Antibody Fv mutants against a YlxR domain-containing protein

The target is a YlxR domain-containing protein from Actinomycetes.

Target sequence: MAGPTRTCVGCRSRVPASDLLRFVAVGSEGDLRLQPDPSRRLPGRGAHLHPDPACFAQAERRRAFGRALRLTGVADTGLLAEHIRAVSVPRGTTDDGAVSAPSMSSKVGRPR

Starting heavy and light variable domains, each numbered sequentially: VH: QVQLVQSGAEVKKPGASVKVSCKVSGYSISTKGVHWVRQAPGKGLEWMGGFNPFFEKTIYAQKFQGRVTMTEDTSTDTAYMELSSLRSEDTAVYYCATPKSPTGITSDFDPWGRGTLVTVSS VL: QSALTQPPSASGSPGQSVTISCTGTSSDIGRYDFVSWYQQHPGKAPKLMIYEVDERPSGVPDRFSGSKSGNTASLTVSGLQAEDEADYYCSSYDYRIYGTVFGTGTKVTVL

Computed backbone of the complex, before any changes:
């Protein structure tokens, strides 16, 4: 009846693994990065996270990524953030509304 | 230290628009952006929206979609909130506020502007 | 979105403690540690007193403390002083809207 469960490293909720994004550390000391594993096929120790910005932010602030993956150094979270951004859909507040604009003007100077 | 300086009080008629400014000093507005919160007289705080650096987009509360536009001018470090089609129930103090966290998670605003009273009356 | 629920008022005598509840759902308070408390004196902007459930910004005295259990956060003001008479609002991140939801507010009276 119930499938396997995993703990989100952000909110610490225990939920069906199908609700979570698996990720692994790849690379070597000095060049570690967090690699999303949506197909759950990558080898190595994995950890799991709700694919939403709040759980990502909570995991970063609590330094949960290193603990969950038992890392000895800091990993680049950029690929994980990019994946979460791509699959996240704000609920009825921005991009889905034909009558809504994100801003009247986005000035040059934003990092990207 | 960070300061948010807002434009002065405004009186508007129903159907008009208002544009409130919020000048940021002590950091570049491009790093965290601002959020806008309003408070009708004798009422509670109501989040209107703000720039979310994680999405690189402005997120508007559903209640205000279609009527509000929030922009930034990085050359002057000034944020703007424009609310159109004003009604009497839009009478409120409008605050700008800075999220403490750079991640776009918005529960922890510090500091706040002093507020801009917008009065909508015939 | 629905506001977080707070009692409309609370009171205490100088030196006593007051605890204010803030009840939300599993989509906000029950999911994350992004819970804040604001103090607002009449005519003034809100001031951040607690963030991340129980953290105090620099300059906030340690008689202000926060906690959370399930879908309910709490603010405790111990050693109550006259200047603590104010309105208090909780807030939480809500992942359904990618934004902030505020509590209904509590007026604290110092007797």
């Amino acid at each position: 009846m119930a499938g396997p469960t995993r703990t989100c490293v952000g909110c610490r909720s225990r939920v069906p693994a199908s609700d979570l994004l698996r990720f692994v550390a790849v690379g070597s000391e000095g060049d570690l990065r967090l690699q999303p594993d949506p197909s759950r096929r990558l080898p190595g120790r994995g950890a799991h996270l709700h694919p939403d910005p709040a759980c990502f932010a909570q995991a970063e602030r609590r330094r949960a990524f290193g603990r969950a993956l038992r890392l000895t150094g800091v990993a680049d979270t950029g690929l994980l953030a990019e994946h979460i951004r791509a699959v996240s859909v704000p609920r009825g507040t921005t991009d889905d509304g034909a009558v809504s604009a994100p801003s009247m003007s986005s000035k040059v100077g934003r990092p990207r | 230290q960070v300061q948010l300086v807002q434009s002065g009080a405004e009186v508007k008629k129903p159907g008009a628009s208002v544009k409130v400014s919020c000048k940021v000093s002590g950091y570049s507005i491009s790093t965290k952006g601002v959020h806008w919160v309003r408070q009708a007289p004798g009422k509670g705080l109501e989040w209107m929206g703000g720039f979310n650096p994680f999405f690189e987009k402005t997120i508007y509360a559903q209640k205000f979609q279609g009527r509000v536009t929030m922009t930034e001018d990085t050359s002057t470090d000034t944020a703007y909130m424009e609310l159109s089609s004003l009604r009497s129930e839009d009478t409120a103090v409008y605050y700008c506020a800075t999220p403490k966290s750079p991640t776009g998670i918005t529960s922890d605003f510090d500091p706040w502007g002093r507020g801009t009273l917008v009065t909508v009356s015939s | 979105q629905s506001a977080l629920t707070q009692p409309p008022s609370a009171s205490g005598s100088p030196g006593q403690s007051v605890t204010i509840s803030c009840t939300g759902t599993s989509s906000d308070i029950g999911r994350y540690d992004f819970v804040s408390w604001y103090q607002q004196h009449p005519g003034k902007a809100p001031k951040l007193m607690i963030y991340e459930v129980d953290e105090r910004p620099s300059g906030v005295p340690d008689r202000f403390s926060g906690s959370k259990s399930g879908n309910t956060a709490s603010l405790t003001v111990s050693g109550l002083q006259a200047e603590d008479e104010a309105d208090y609002y909780c807030s939480s991140y809500d992942y359904r809207i990618y934004g902030t939801v505020f509590g209904t507010g509590t007026k604290v009276t110092v007797l």

All structures and changes in binding described here are predictions, not measurements.

The binder with heavy E56T and light Y98E is predicted to bind more avidly than the starting design, the initial reference. In CDR-H2, heavy E56 forms a salt bridge with target R112, whereas threonine has no lasting contact. In CDR-L3, light Y98 lies against target P53, V89 and P90 and hydrogen-bonds to the V89 backbone; glutamate instead meets P90 and R91 and bonds to the R91 backbone. The pose changes, and heavy F51 and E72 release target R110. An acidic side chain may suit the neighbourhood of R91, but neither replacement is tested alone. Both are carried forward in the new reference.

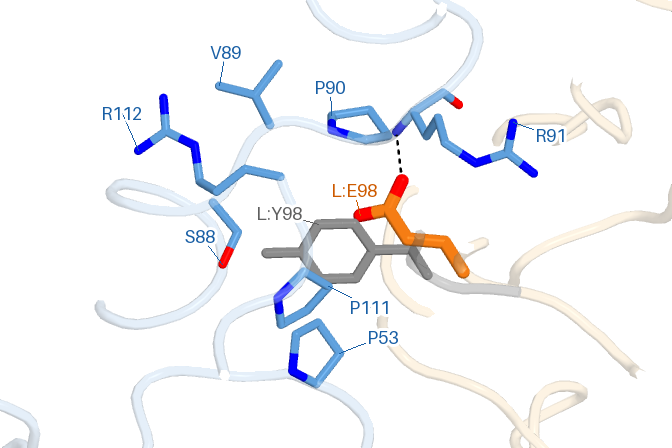
Light Y98E near target P53, V89, P90 and R91, with the old side chain in gray, the new one in orange and target residues in blue. In every panel, a dashed line is a polar contact in that particular model; a bond that most other predictions lack is treated as absent in the text.

For light R31Y, the computed result is a large loss of binding relative to the reference. In CDR-L1, light R31 rests against target C11, hydrogen-bonds to H50 and makes a backbone hydrogen bond with Q58. The tyrosine mutant cannot be placed reliably, so its contacts are unknown. A rigid, neutral ring is plausibly a poor substitute for the reach and charge of arginine, which is retained.

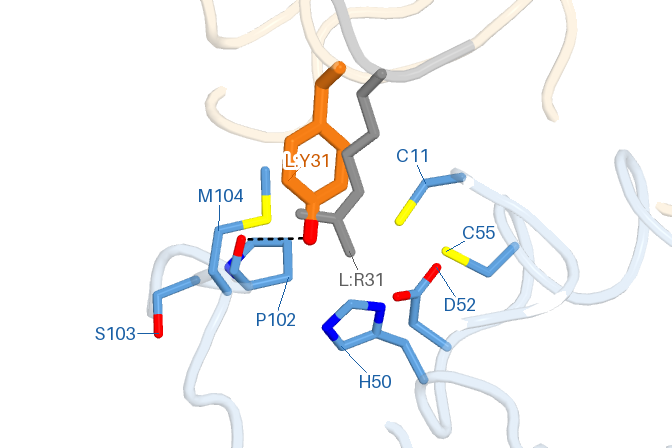
Light R31Y with target C11, H50, D52 and C55.

With light F34Y swapped in, the Fv becomes a weaker binder than the reference in the model. Light F34, also in CDR-L1, covers A54, A57 and Q58 on a target helix. Tyrosine keeps only Q58 as the binder repositions. The added hydroxyl probably fits badly against the small, nonpolar alanines, and phenylalanine stays.

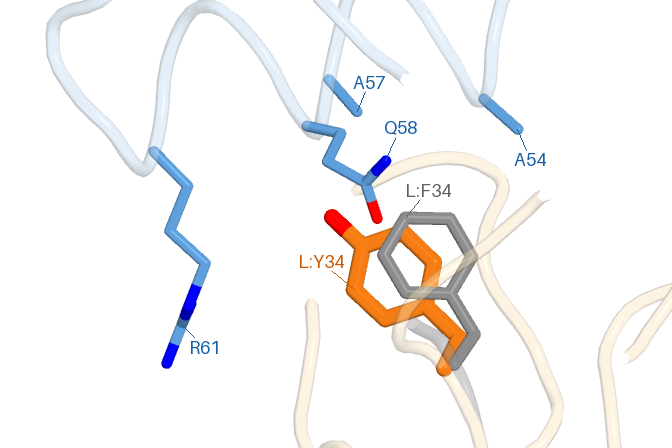
Light F34Y with target A54, A57, Q58 and R61, the old binder overlaid on the new pose.

The predicted change in binding for light E52V is a decrease. Light E52, in CDR-L2, lies along target R61 and forms a salt bridge with it. Valine instead contacts R62, including through a backbone hydrogen bond. In the altered pose, heavy S101 meets target R61, and salt bridges form from heavy D108 to R61 and from light D54 to R62, while light R31 leaves target C11. These new pairings apparently do not make up for the original arrangement, and the reference is unchanged.

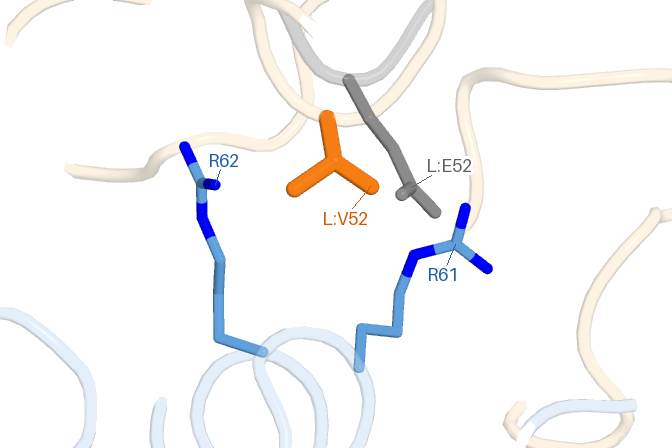
Light E52V with target R61 and R62.

Heavy F54L is predicted to be strongly detrimental to binding relative to the reference. The ring of heavy F54, in CDR-H2, sits among target P53, F56, A81, I84 and R85, a largely hydrophobic patch spanning two helices. Leucine preserves the backbone hydrogen bond with R85 but packs only against P53. The binder also moves, and light Y32 loses its hydrogen bond to target D52. Hydrophobicity alone seems insufficient where a broad ring can bridge the helices, and the replacement is dropped.

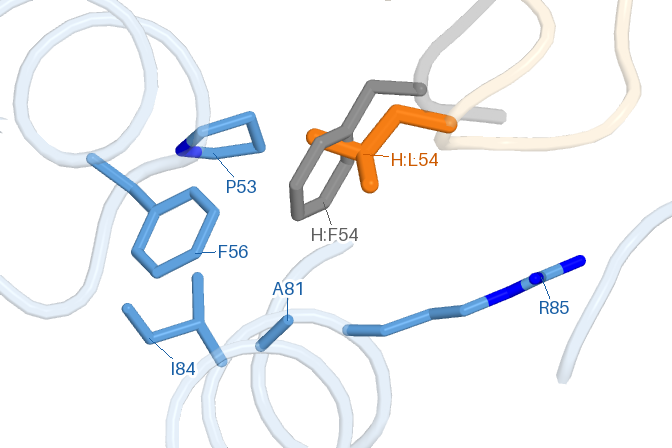
Heavy F54L with target P53, F56, A81, I84 and R85.

Given light F34I, the mutant is expected to fall short of the reference in binding. Where phenylalanine spans target A54, A57 and Q58, isoleucine only grazes A54. As the pose adjusts, light R31 comes away from target C11 and light D33 no longer packs against Q58. Together with the tyrosine mutant, this suggests that the site prefers a side chain that is both flat and nonpolar, and light F34 remains.

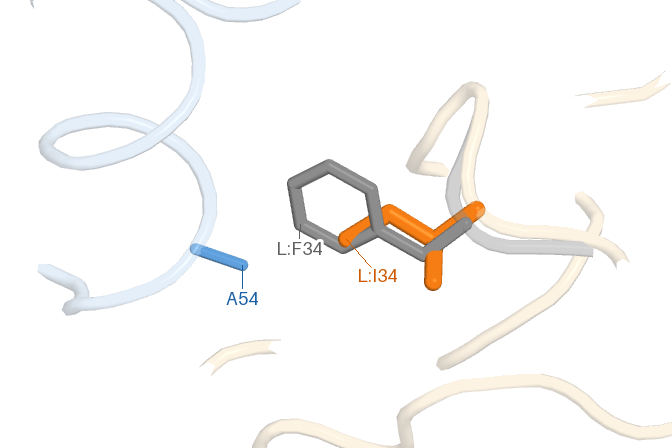
Light F34I with target A54, the old binder overlaid on the new pose.

The binder with light R31H should, by prediction, bind far less avidly than the reference. Histidine still touches target C11, but in a displaced pose that lacks the hydrogen bonds to H50 and Q58. It is shorter than arginine and mostly uncharged at neutral pH. As with tyrosine, a ring seems unable to stand in for a long, basic hydrogen-bond donor, so arginine is kept.

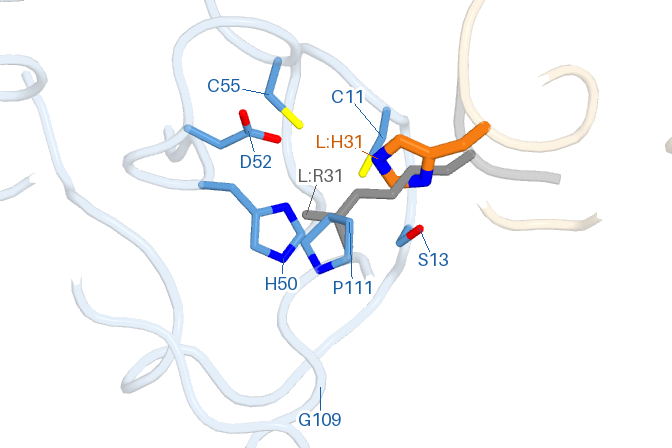
Light R31H with target C11, H50, D52 and C55.

When heavy I105L is examined, the computed result is approximate parity with the reference. In CDR-H3, heavy I105 contacts target A54, and leucine contacts the adjacent P53 instead. The isomers appear to trade one small hydrophobic contact for another at the start of the helix. The replacement is not adopted.

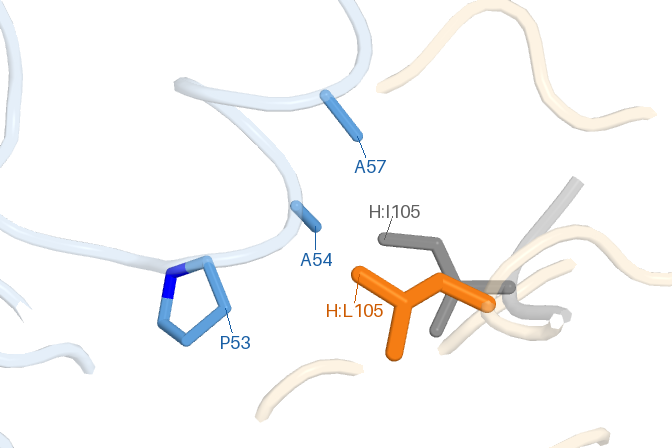
Heavy I105L with target P53, A54 and A57.

Swapping in heavy F55I and heavy I105L together gives a predicted weaker binder than the reference. Heavy F55, in CDR-H2, lies across target P53, S88 and P90, whereas isoleucine merely brushes P53 and S88. Leucine at heavy 105 again moves from target A54 to P53. The pose differs, and the hydrogen bond from light Y32 to target D52 disappears. Because heavy I105L is roughly neutral alone, the loss probably comes from removing heavy F55, whose aromatic face suits proline rings. Neither replacement is carried forward.

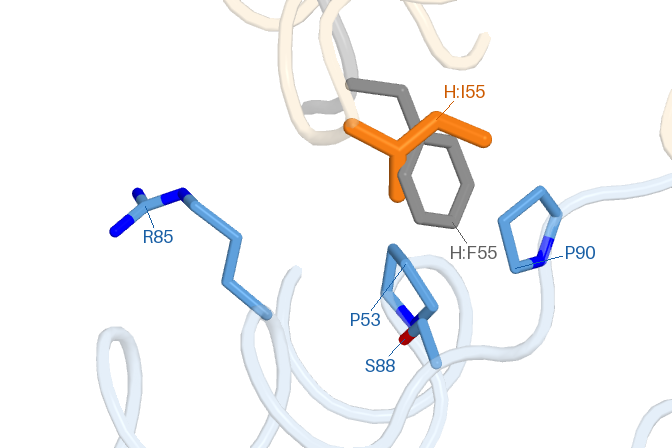
Heavy F55I with target P53, R85, S88 and P90.

For light E52K, the modelled change in binding is a large decrease. The replacement removes the glutamate paired with target R61 and puts a positive charge by R61 and R62. No dependable pose results, so repulsion is only an inference. It fits the series, however: predicted binding is best with an acid, lower with neutral valine and much lower with a base. Glutamate stays.

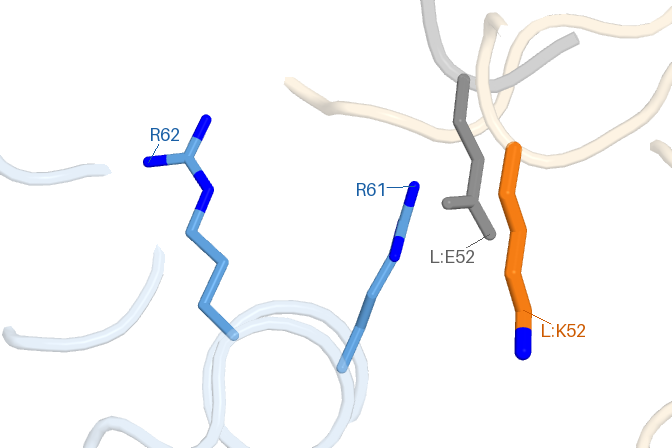
Light E52K with target R61 and R62.

Light Y95F is likely to be about neutral for predicted binding relative to the reference. Light Y95, in CDR-L3, has no persistent contact with the target, while phenylalanine reaches target A101 in the C-terminal loop region. Neither the hydroxyl nor this small added contact seems to matter much, and the reference keeps tyrosine.

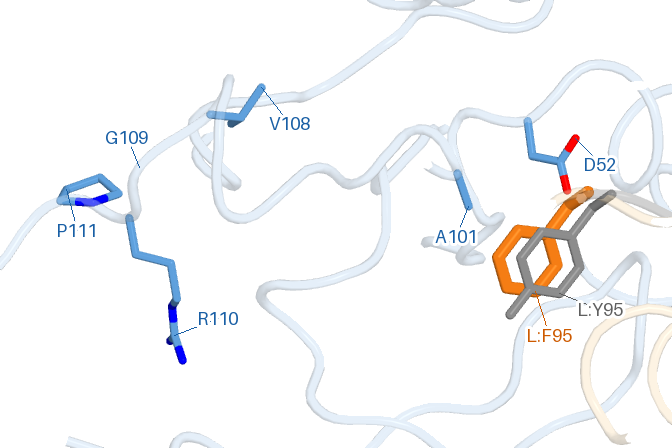
Light Y95F with target D52, A101, R110 and P111.

Given heavy I59V, the mutant is expected to bind less well than the reference. Heavy I59, in CDR-H2, rests on target P90. Valine, shorter by a methylene group, loses P90 and makes only marginal contact with V99. The binder shifts, and light E98 loses its hydrogen bond to the target R91 backbone. The extra reach of isoleucine may help hold this loop in place, and it is retained.

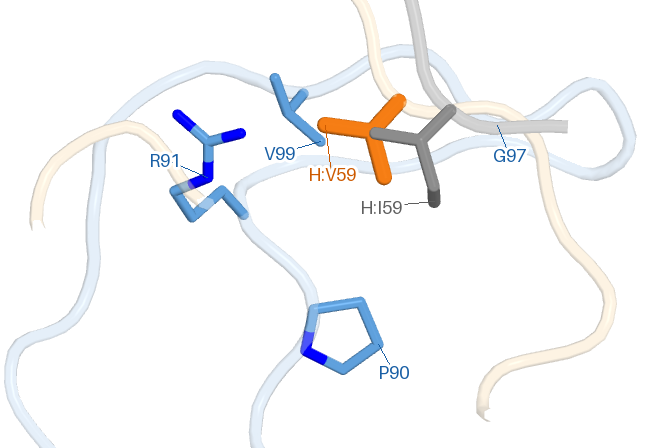
Heavy I59V with target P90, R91, G97 and V99.

The binder with light I97E is predicted to bind more avidly than the reference. Light I97, in CDR-L3, only skims target R91, and glutamate has no stable contact at all. The pose changes and brings heavy Q62 against target R91. The contacts at light 97 do not explain the gain, although a negative charge may suit an exposed position near an arginine-rich target. This mutant becomes the reference.

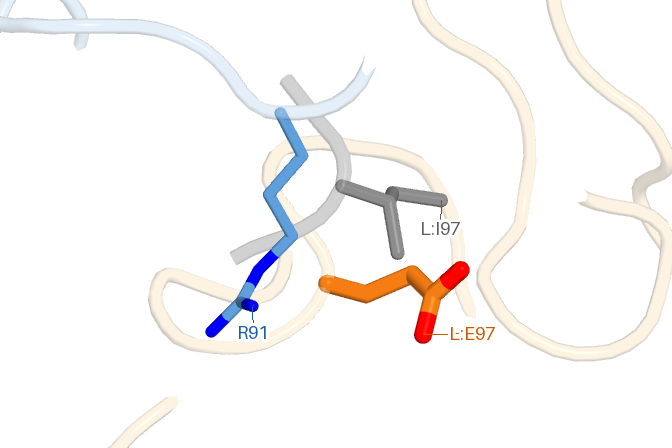
Light I97E with target R91.

For light R31W combined with light E55N, the computed result is a large loss of binding. In the current reference, light R31 forms a salt bridge with target D52, and light E55, in CDR-L2, forms one with target R61. Both charges are removed, and the mutant has no reliable pose. The loss agrees with the other ring replacements at light 31, but the share due to each change cannot be separated. Both are discarded.

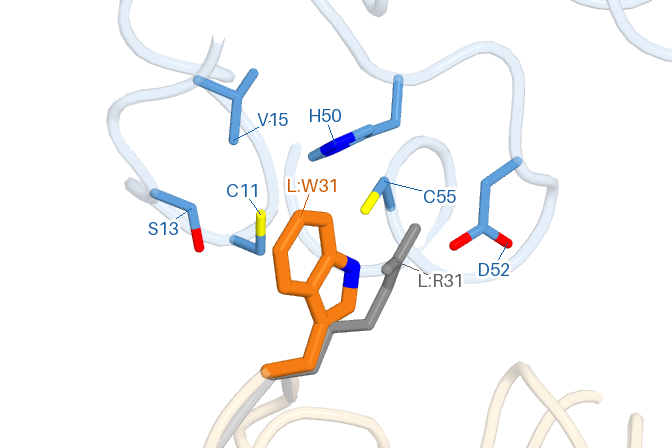
Light R31W with target C11, H50, D52 and C55, the mutant overlaid on the earlier design's pose.

With heavy I105F swapped in, the Fv ends up a stronger binder than the reference in the model. Isoleucine and phenylalanine both contact target P53 and A54. As the pose adjusts, light R31 regains its backbone hydrogen bond with target Q58, while light D33 stops packing against that residue. Since leucine gave no clear gain here, the larger, flat ring may cover the proline and alanine better than an aliphatic chain. The replacement is carried forward.

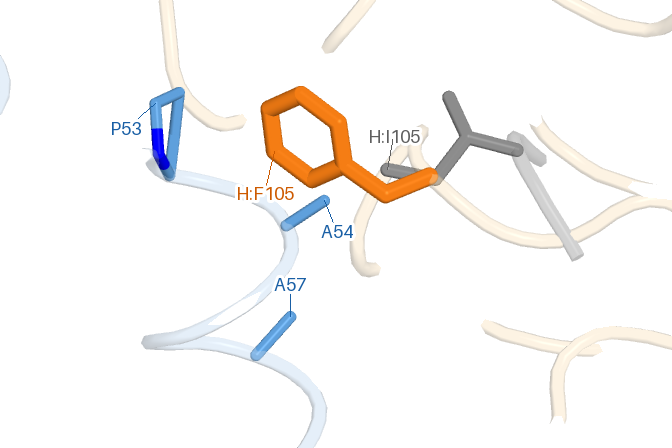
Heavy I105F with target P53, A54 and A57.

This mutant is the best design overall. It carries heavy E56T and I105F and light I97E and Y98E, has a confidently modelled interface, and is predicted to bind far better than the starting design.

Final sequences: VH: QVQLVQSGAEVKKPGASVKVSCKVSGYSISTKGVHWVRQAPGKGLEWMGGFNPFFTKTIYAQKFQGRVTMTEDTSTDTAYMELSSLRSEDTAVYYCATPKSPTGFTSDFDPWGRGTLVTVSS VL: QSALTQPPSASGSPGQSVTISCTGTSSDIGRYDFVSWYQQHPGKAPKLMIYEVDERPSGVPDRFSGSKSGNTASLTVSGLQAEDEADYYCSSYDYREEGTVFGTGTKVTVL

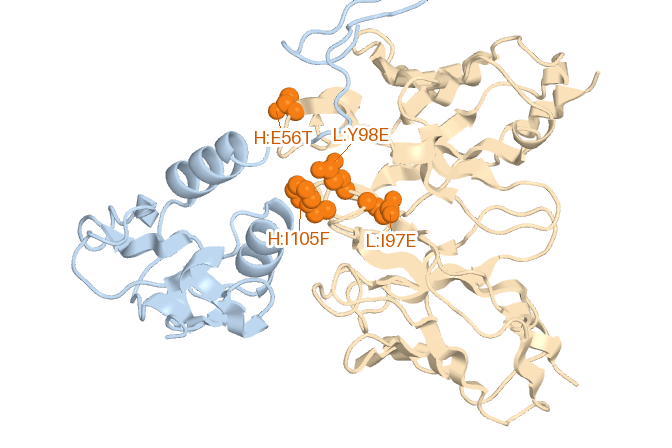
The whole final complex, with the target in pale blue, the binder in pale orange and the side chains that differ from the start as orange spheres.

The predictions favor aromatic coverage of the target's nonpolar surface. Phenylalanine is preferred at heavy 54 for the patch formed by target P53, F56, A81, I84 and R85, at heavy 55 for P53 and P90, at heavy 105 for P53 and A54, and at light 34 for A54, A57 and Q58. Aliphatic side chains fare worse at these positions, as does tyrosine at light 34.

Around this core, the predictions favor complementary charges: arginine at light 31 near target C11, H50 and D52, and glutamate at light 52 against target R61. Light Y32 bonding to target D52 and light D33 pairing with R62 also feature in the final interface, although neither is varied. The target loop at P90 and R91 appears to want isoleucine at heavy 59 and acidic residues nearby in CDR-L3, with light E98 supported only as part of a pair of replacements. The changes to avoid most, on these predictions, are a ring at light 31, a positive charge at light 52 and loss of the ring at heavy 54.